# Side-chain substitutions in a minibinder against a bacterial DUF4252 protein

The target is a bacterial DUF4252 domain-containing protein. Its site is largely hydrophobic, formed by β-strands and neighbouring helices and loops, with polar residues among them.

Target sequence: MKKLIATSLFLLATVSGFSQSVFDKYENKNSVSAMVINKSMFSLLAKFDVVAEDQETSDFIDIATSIQSLKVFTTTDKEVAQDMSNDVSQYLKSTKLTELMRFTDQKSQVKFYVREGRDDSHVKELLMFVSGISQFENLDINGRKIETVLLSLTGDIDLNKINALITKMNLPQELNKVNQKSKA

The starting design is a 72-residue minibinder that meets the site with two helices.

Starting sequence: QQQQSVKERLKDLYNKAEEQYEKFKKRGVNSPVEFAIFLAFKFVYELVKKGLEKLEEEEEEEEEEEEEEEEE

In silico complex, binder last:
């Protein structure tokens, strides 16, 4: 009885660290394109002066210092895509991640999962899993259709700042700045 | 040294993210699923682009400060 309790506590501790270790095998797999940003990669930026003249640079510094890890995996291999799906399913069973939302378009699906942070606007983990996307024309790597995308973001993530950053970077003003310089 | 290794990794990430991001910019986005994928690549691209720009600015400022100190 006491040994089983100790074993259970050990498993819980290992599960809490699993988000990075479960997906680590995809970081160096030939059929997987991996984009990995860890905290040490941004730690140099956190040492620089955070008092900036513009709001966009200030928002970037705030977000960059809040990220523990950001990983994006894409694969064109159907067997690897199935492996990722299985790993995500197992990870969800052993963690406090809950489904935030899903989007379905015919055969394709995106699911977002979060692990709650310190309040309603913060999360400790965001997981996005995309499947059934090989039907999208020209979504490829070297001419091979992308089968799935997996995004893992961990840290002390303010969803409002993430949304604001993504929205600002999509604004026509950024495109207009580039076009104005090109036309002048 | 460690800063140089980080810069090289950021450049590699920039190139990977830019390839996918630019493909989406040219095609546009026609579904919520495509939009989610586009946002993932855009987020990496913009984050790494800003990181590289800031890192290069700090390197230039350090070089200027060293030159001013040597003028004594």
């Amino acid at each position: 009885m006491k040994k089983l309790i100790a074993t259970s506590l050990f498993l819980l501790a290992t599960v809490s660290g699993f988000s990075q270790s479960v997906f680590d095998k995809y970081e160096n797999k030939n059929s997987v394109s991996a984009m990995v940003i860890n905290k040490s990669m941004f730690s140099l930026l956190a040492k620089f002066d955070v008092v900036a003249e513009d709001q966009e640079t200030s928002d970037f510094i705030d977000i960059a210092t809040s990220i523990q890890s950001l990983k994006v995996f894409t694969t064109t291999d159907k067997e690897v895509a199935q492996d990722m799906s299985n790993d995500v399913s197992q990870y969800l069973k052993s963690t406090k991640l809950t489904e935030l939302m899903r989007f379905t378009d015919q055969k394709s699906q995106v699911k977002f999962y979060v692990r709650e942070g310190r309040d309603d606007s913060h999360v400790k983990e965001l997981l996005m899993f995309v499947s059934g996307i090989s039907q999208f024309e020209n979504l490829d790597i070297n001419g091979r259709k992308i089968e799935t995308v997996l995004l893992s973001l961990t840290g002390d993530i303010d969803l409002n700042k993430i949304n604001a950053l993504i929205t600002k970077m999509n604004l026509p003003q950024e495109l207009n700045k580039v076009n104005q310089k090109s036309k002048a | 040294q460690q800063q140089q290794s980080v810069k090289e990794r950021l450049k590699d990430l920039y190139n990977k993210a830019e390839e996918q991001y630019e493909k989406f910019k040219k095609r546009g986005v026609n579904s919520p699923v495509e939009f989610a994928i586009f946002l993932a690549f855009k987020f990496v691209y913009e984050l790494v682009k800003k990181g590289l720009e800031k890192l290069e600015e700090e390197e230039e400022e350090e070089e200027e400060e060293e030159e001013e100190e040597e003028e004594e």

All structures and binding effects described here are computed; none was measured experimentally.

## 1. Positions 32 and 33

Substituting P to I at position 32 and V to Y at position 33 is predicted to diminish binding sharply. Originally, the binder's P32 rests against target F103, and its V33 nestles among target F103, S108, Q109, V110 and F136. The variant cannot be placed reliably, perhaps because tyrosine crowds this niche. The starting design remains the running best.

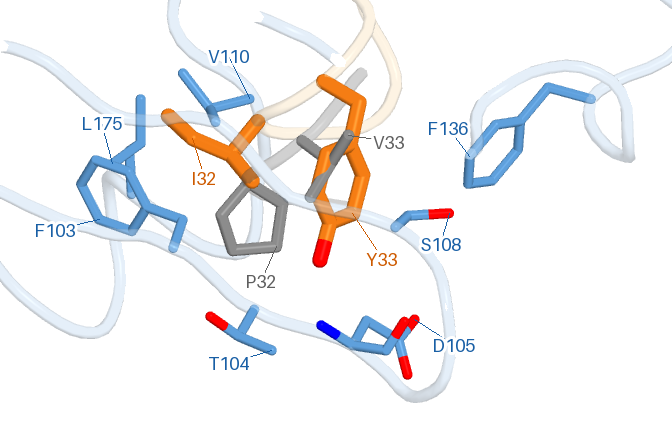
P32I and V33Y near target F103, S108, V110 and F136, with old side chains gray, new ones orange and target residues blue. Here and below, any dashes link polar atoms that lie close in one sampled model; a bond that most other predictions lack is treated as absent in the text.

## 2. Positions 39 and 47

With L to N at position 39 and L to M at position 47, predicted binding is essentially unchanged. Binder position 39 trades a nonpolar contact with target I166 for a hydrogen bond to target N170. The methionine keeps leucine's contacts with target F42 and F60 and adds A64, consistent with a similar hydrophobic role. Neither substitution is retained.

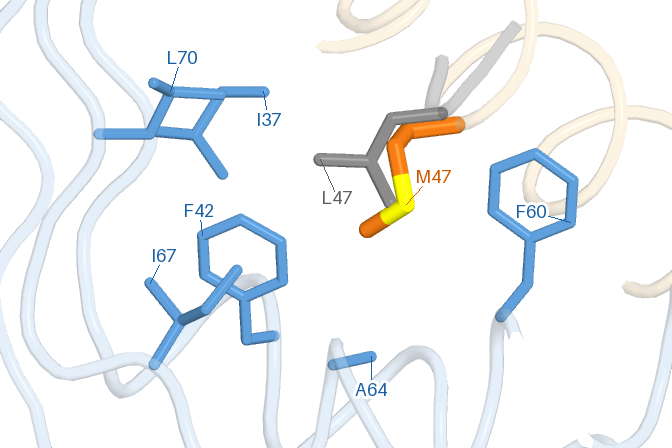
L47M beside target F42, F60 and A64.

## 3. Positions 50 and 54

The modelled interface deteriorates with K to S at position 50 and K to P at position 54. The binder's K50 only grazes target T57, while its K54 lies against target F48. No dependable bound arrangement emerges, plausibly because proline disrupts the second helix. Both lysines stay.

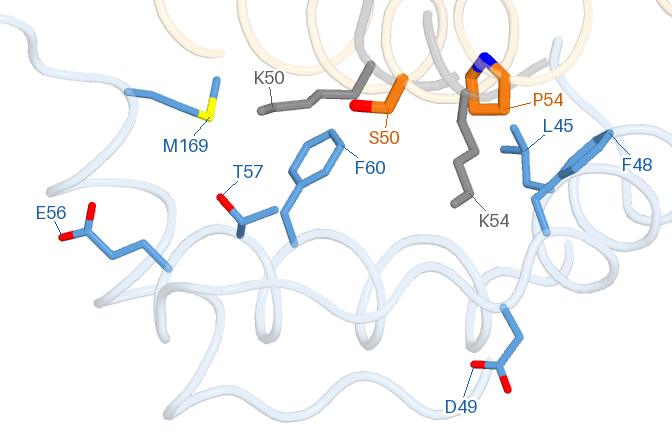
K50S and K54P near target F48, T57 and F60.

## 4. Positions 37 and 41

A variant with I to V at position 37 and F to L at position 41 is expected to be a much weaker binder. The binder's I37 touches target V130 and I133, and its F41 covers target M35 and T74. Shrinking both may leave this surface underfilled, although the variant's placement is too uncertain to tell. It is discarded.

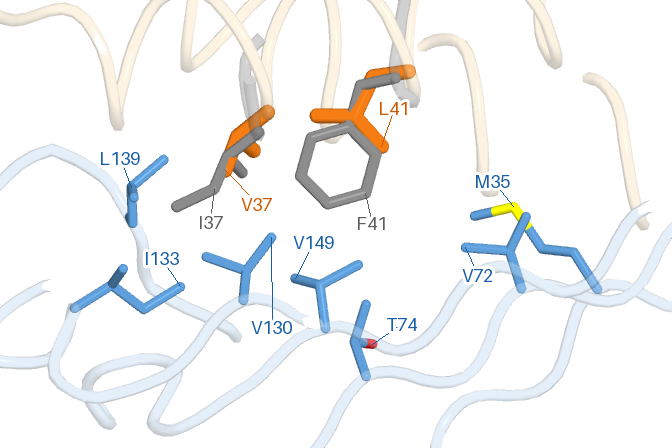
I37V and F41L near target M35, T74, V130 and I133.

## 5. Positions 37 and 58

Changing I to W at position 37 and E to I at position 58 is predicted to diminish binding. Tryptophan may be too bulky for the space beside target V130 and I133, but the binder's E58, which touches target F48, is also replaced. With no credible complex, the effects cannot be separated. The running best stands.

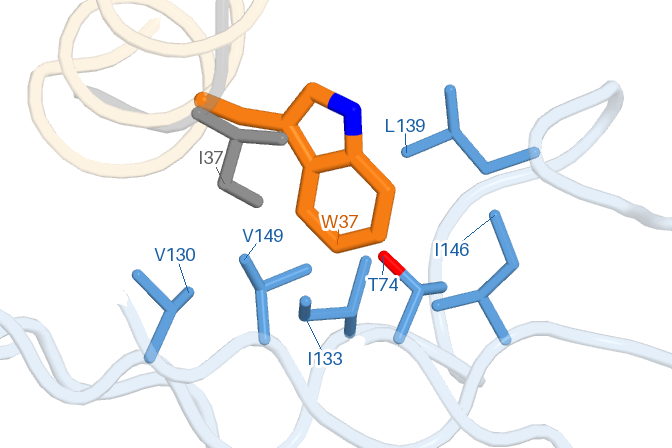
I37W near target V130, I133 and L139.

## 6. Positions 23 and 38

With K to E at position 23 and F to T at position 38, the modelled interface deteriorates. The binder's K23 loses its salt bridge and hydrogen bond to target D140, and its Q20 also releases that residue's backbone. Repulsion between glutamate and aspartate is a plausible cause. Binder position 38 additionally loses a marginal contact with target N170. The pair is dropped.

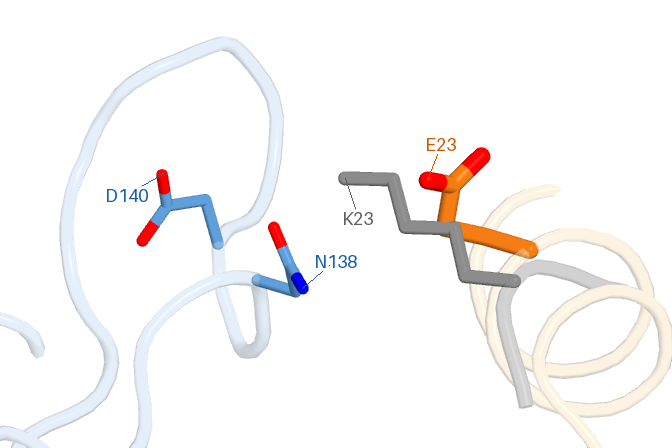
K23E near target N138 and D140.

## 7. Positions 14 and 51

Substituting Y to K at position 14 and G to L at position 51 is predicted to boost binding. Binder position 14 has no persistent target contact in either form. At position 51, glycine scarcely reaches target L45, whereas leucine engages both F42 and L45. Added hydrophobic burial and leucine's preference for helices are likely contributors, though the substitution is not tested alone. Both enter the running best.

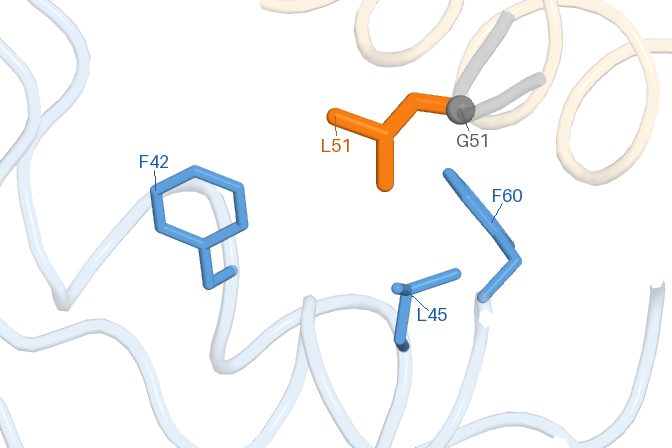
G51L beside target F42, L45 and F60.

## 8. Positions 20 and 24

Q to N at position 20 and F to L at position 24 leave predicted binding about the same. The asparagine gives up a hydrogen bond to the target's D140 backbone and touches M35 and I141, while leucine preserves the contact with target L139. The salt bridge to D140 passes from the binder's K23 to its R27, which may compensate. Neither substitution is kept.

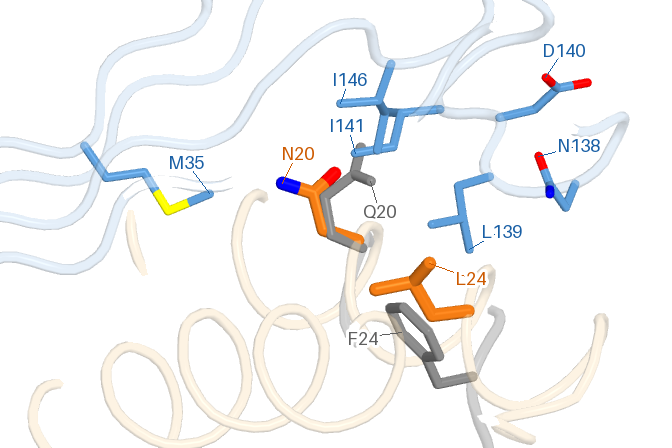
Q20N and F24L near target M35, L139, D140 and I141.

## 9. Positions 34 and 58

The variant carrying E to K at position 34 and E to D at position 58 is expected to be a weaker binder. The new residues still touch target F136 and F48, respectively, so their own contacts do not explain the result. Elsewhere, Q20's hydrogen bond and K23's salt bridge from the binder to target D140 disappear, possibly outweighing new packing. Both glutamates remain.

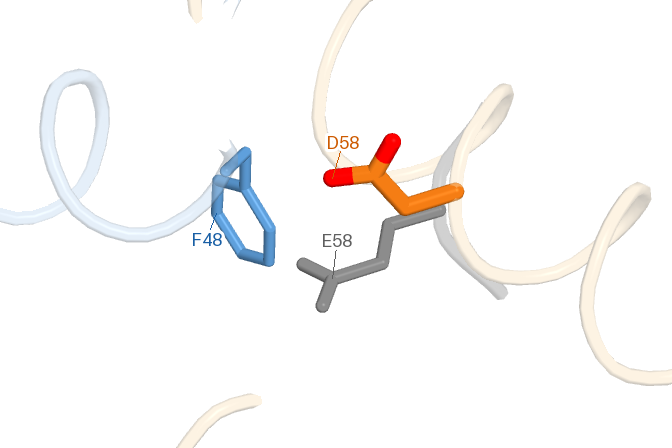
E58D beside target F48.

## 10. Positions 10 and 37

L to Y at position 10 and I to W at position 37 are predicted to diminish binding greatly. In the running best, the binder's L10 meets target M41, and its I37 fits against target V130, I133 and L139. The variant finds no reliable placement and is set aside. This echoes variant 5 and suggests crowding by tryptophan, though tyrosine may contribute.

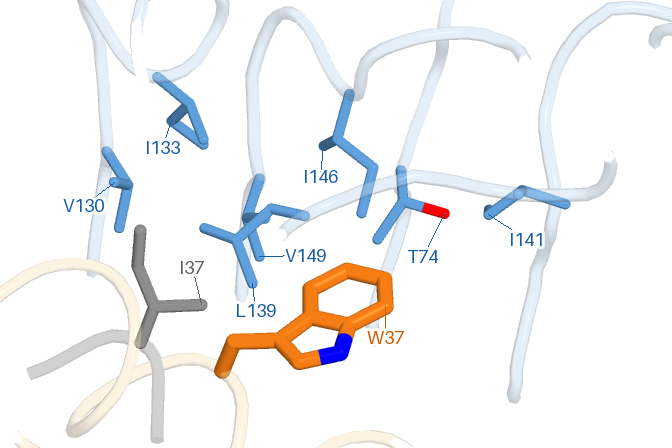
I37W near target V130, I133, L139 and I141.

## 11. Positions 24 and 36

The modelled interface deteriorates severely with F to H at position 24 and A to L at position 36. The binder's F24 contacts target L139, and its small A36 sits against target V110 and F112. Histidine may be too polar, or leucine too large; the uncertain complex cannot distinguish these explanations. Neither is adopted.

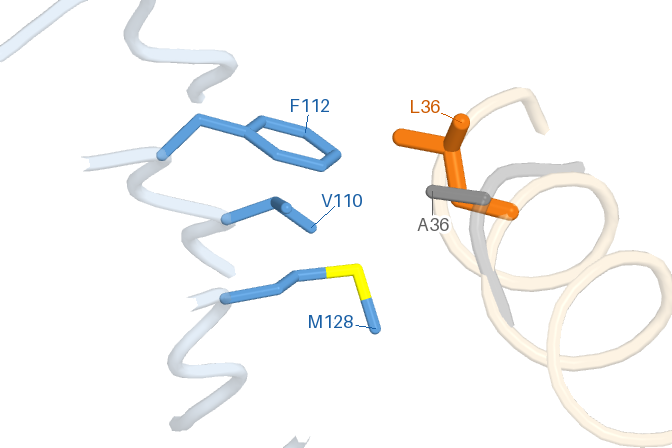
A36L near target V110, F112 and M128.

## 12. Positions 16 and 27

With K to R at position 16 and R to G at position 27, the design is expected to be a stronger binder. Lysine only brushes target A34 and M35 in the running best. Arginine lies against M35 and hydrogen-bonds to target S33 and the A34 backbone, a role suited to its reach and multiple donors. This may outweigh the contact with target N138 lost at binder position 27. Both substitutions are carried forward.

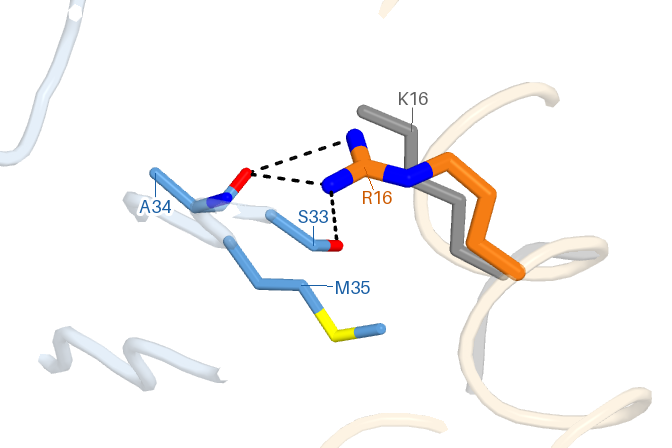
K16R beside target S33, A34 and M35.

## 13. Positions 39 and 41

Substituting L to M at position 39 and F to L at position 41 is predicted to diminish binding markedly. Beforehand, the binder's L39 touches target L171 and its F41 touches target M35; afterwards, the bound position is unresolved. Because position 39 accepts asparagine in variant 2, and variant 4 also loses F41, the missing ring is the likelier cause. The running best is unchanged.

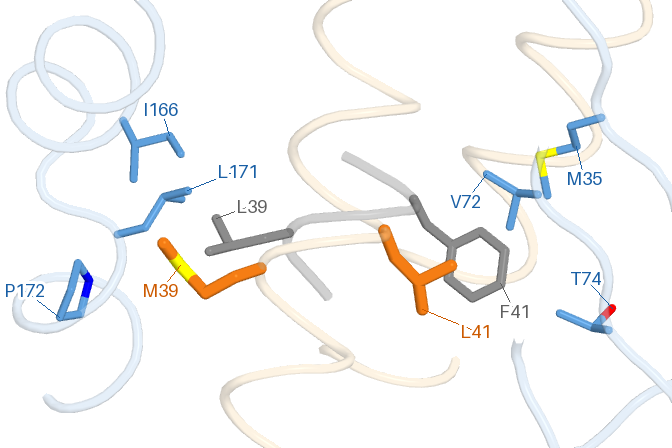
L39M and F41L near target M35, I166 and L171.

## 14. Positions 24 and 47

The modelled interface improves with F to I at position 24 and L to I at position 47. The binder's I24 keeps the contact with target L139 and adds a backbone hydrogen bond to N138. Its I47 retains target F42 and F60 and also reaches target I37. Isoleucine's branched shape may fit these surfaces better, but neither substitution is isolated. This variant becomes the running best.

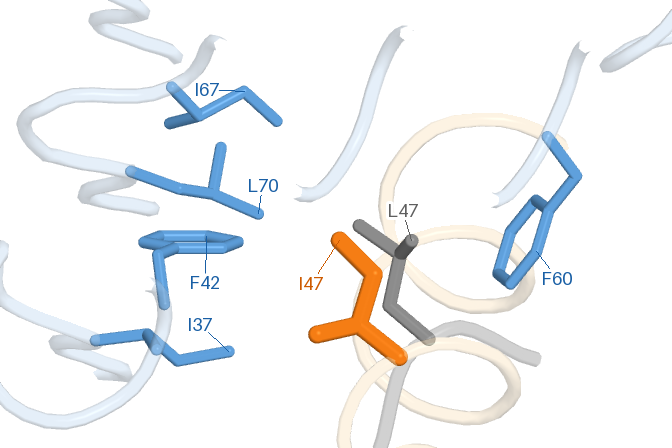
L47I beside target I37, F42 and F60.

## 15. Positions 33 and 54

Predicted binding holds roughly steady with V to T at position 33 and K to I at position 54. Valine touches target S108 and Q109; the similarly sized threonine hydrogen-bonds to S108 and contacts V110 and F136. Binder position 54 exchanges target F48 for L45 and F60 while keeping V50. Contacts lost elsewhere may offset these gains, and the pair is not retained.

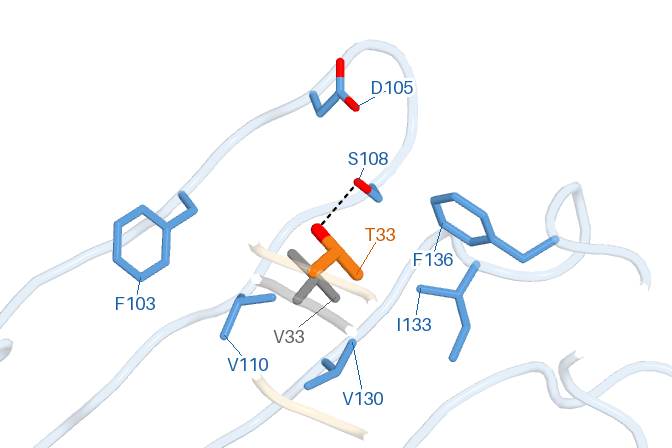
V33T near target S108, V110 and F136.

## 16. Positions 42 and 51

K to D at position 42 and L to H at position 51 give what is expected to be a far weaker binder. Binder position 42 leaves target M169 for a salt bridge with target K183. Leucine at position 51 touches target M41, L44 and L45, whereas histidine keeps only L45. The new charge pair apparently cannot replace the lost nonpolar contacts, and both substitutions are rejected.

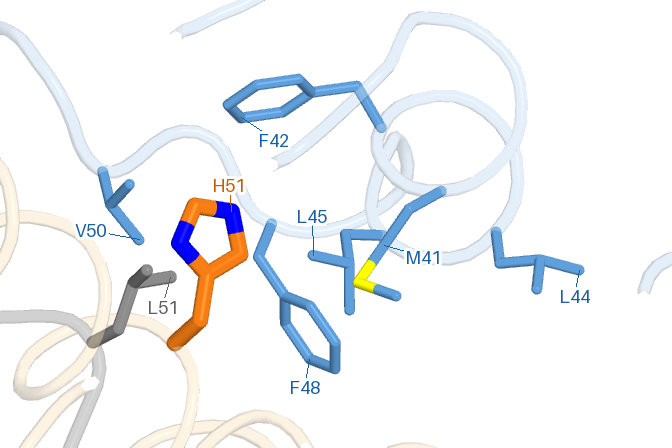
L51H near target M41, L44 and L45.

## The final design

Variant 14 is the best overall, combining Y14K, K16R, F24I, R27G, L47I and G51L. It is expected to be a much stronger binder than the starting design, and its interface is modelled with confidence.

Final sequence: QQQQSVKERLKDLKNRAEEQYEKIKKGGVNSPVEFAIFLAFKFVYEIVKKLLEKLEEEEEEEEEEEEEEEEE

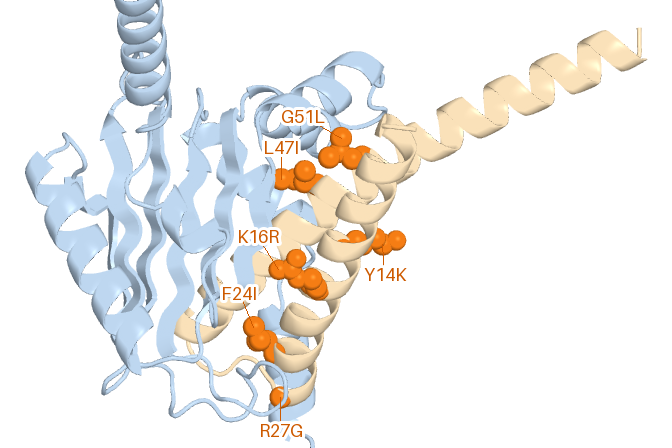
The final complex, with the target pale blue, the binder pale orange and side chains that differ from the start shown as orange spheres.

## What the predictions favor

The predictions favor a binder whose second helix presents closely fitted hydrophobic side chains. Binder positions 36, 37 and 41 suit alanine, isoleucine and phenylalanine, facing target V110, the V130/I133/L139 cluster and M35, respectively. The binder's F43, never varied, contacts target I67, L70, L153 and L165. Isoleucine at position 47 and leucine at position 51 cover the target patch running from I37 through L45 to F60. Position 33 accepts compact valine or threonine.

On the first helix, the models favor arginine at position 16 for target S33 and A34, isoleucine at position 24 for target L139, and a positive charge near target D140, supplied by the binder's K23.

Since all substitutions come in pairs, individual effects remain inferences. The predictions argue against enlarging binder positions 33, 36 or 37, shrinking position 41, placing histidine at position 24 or 51, introducing an acid at position 23 or 42, and putting proline at position 54.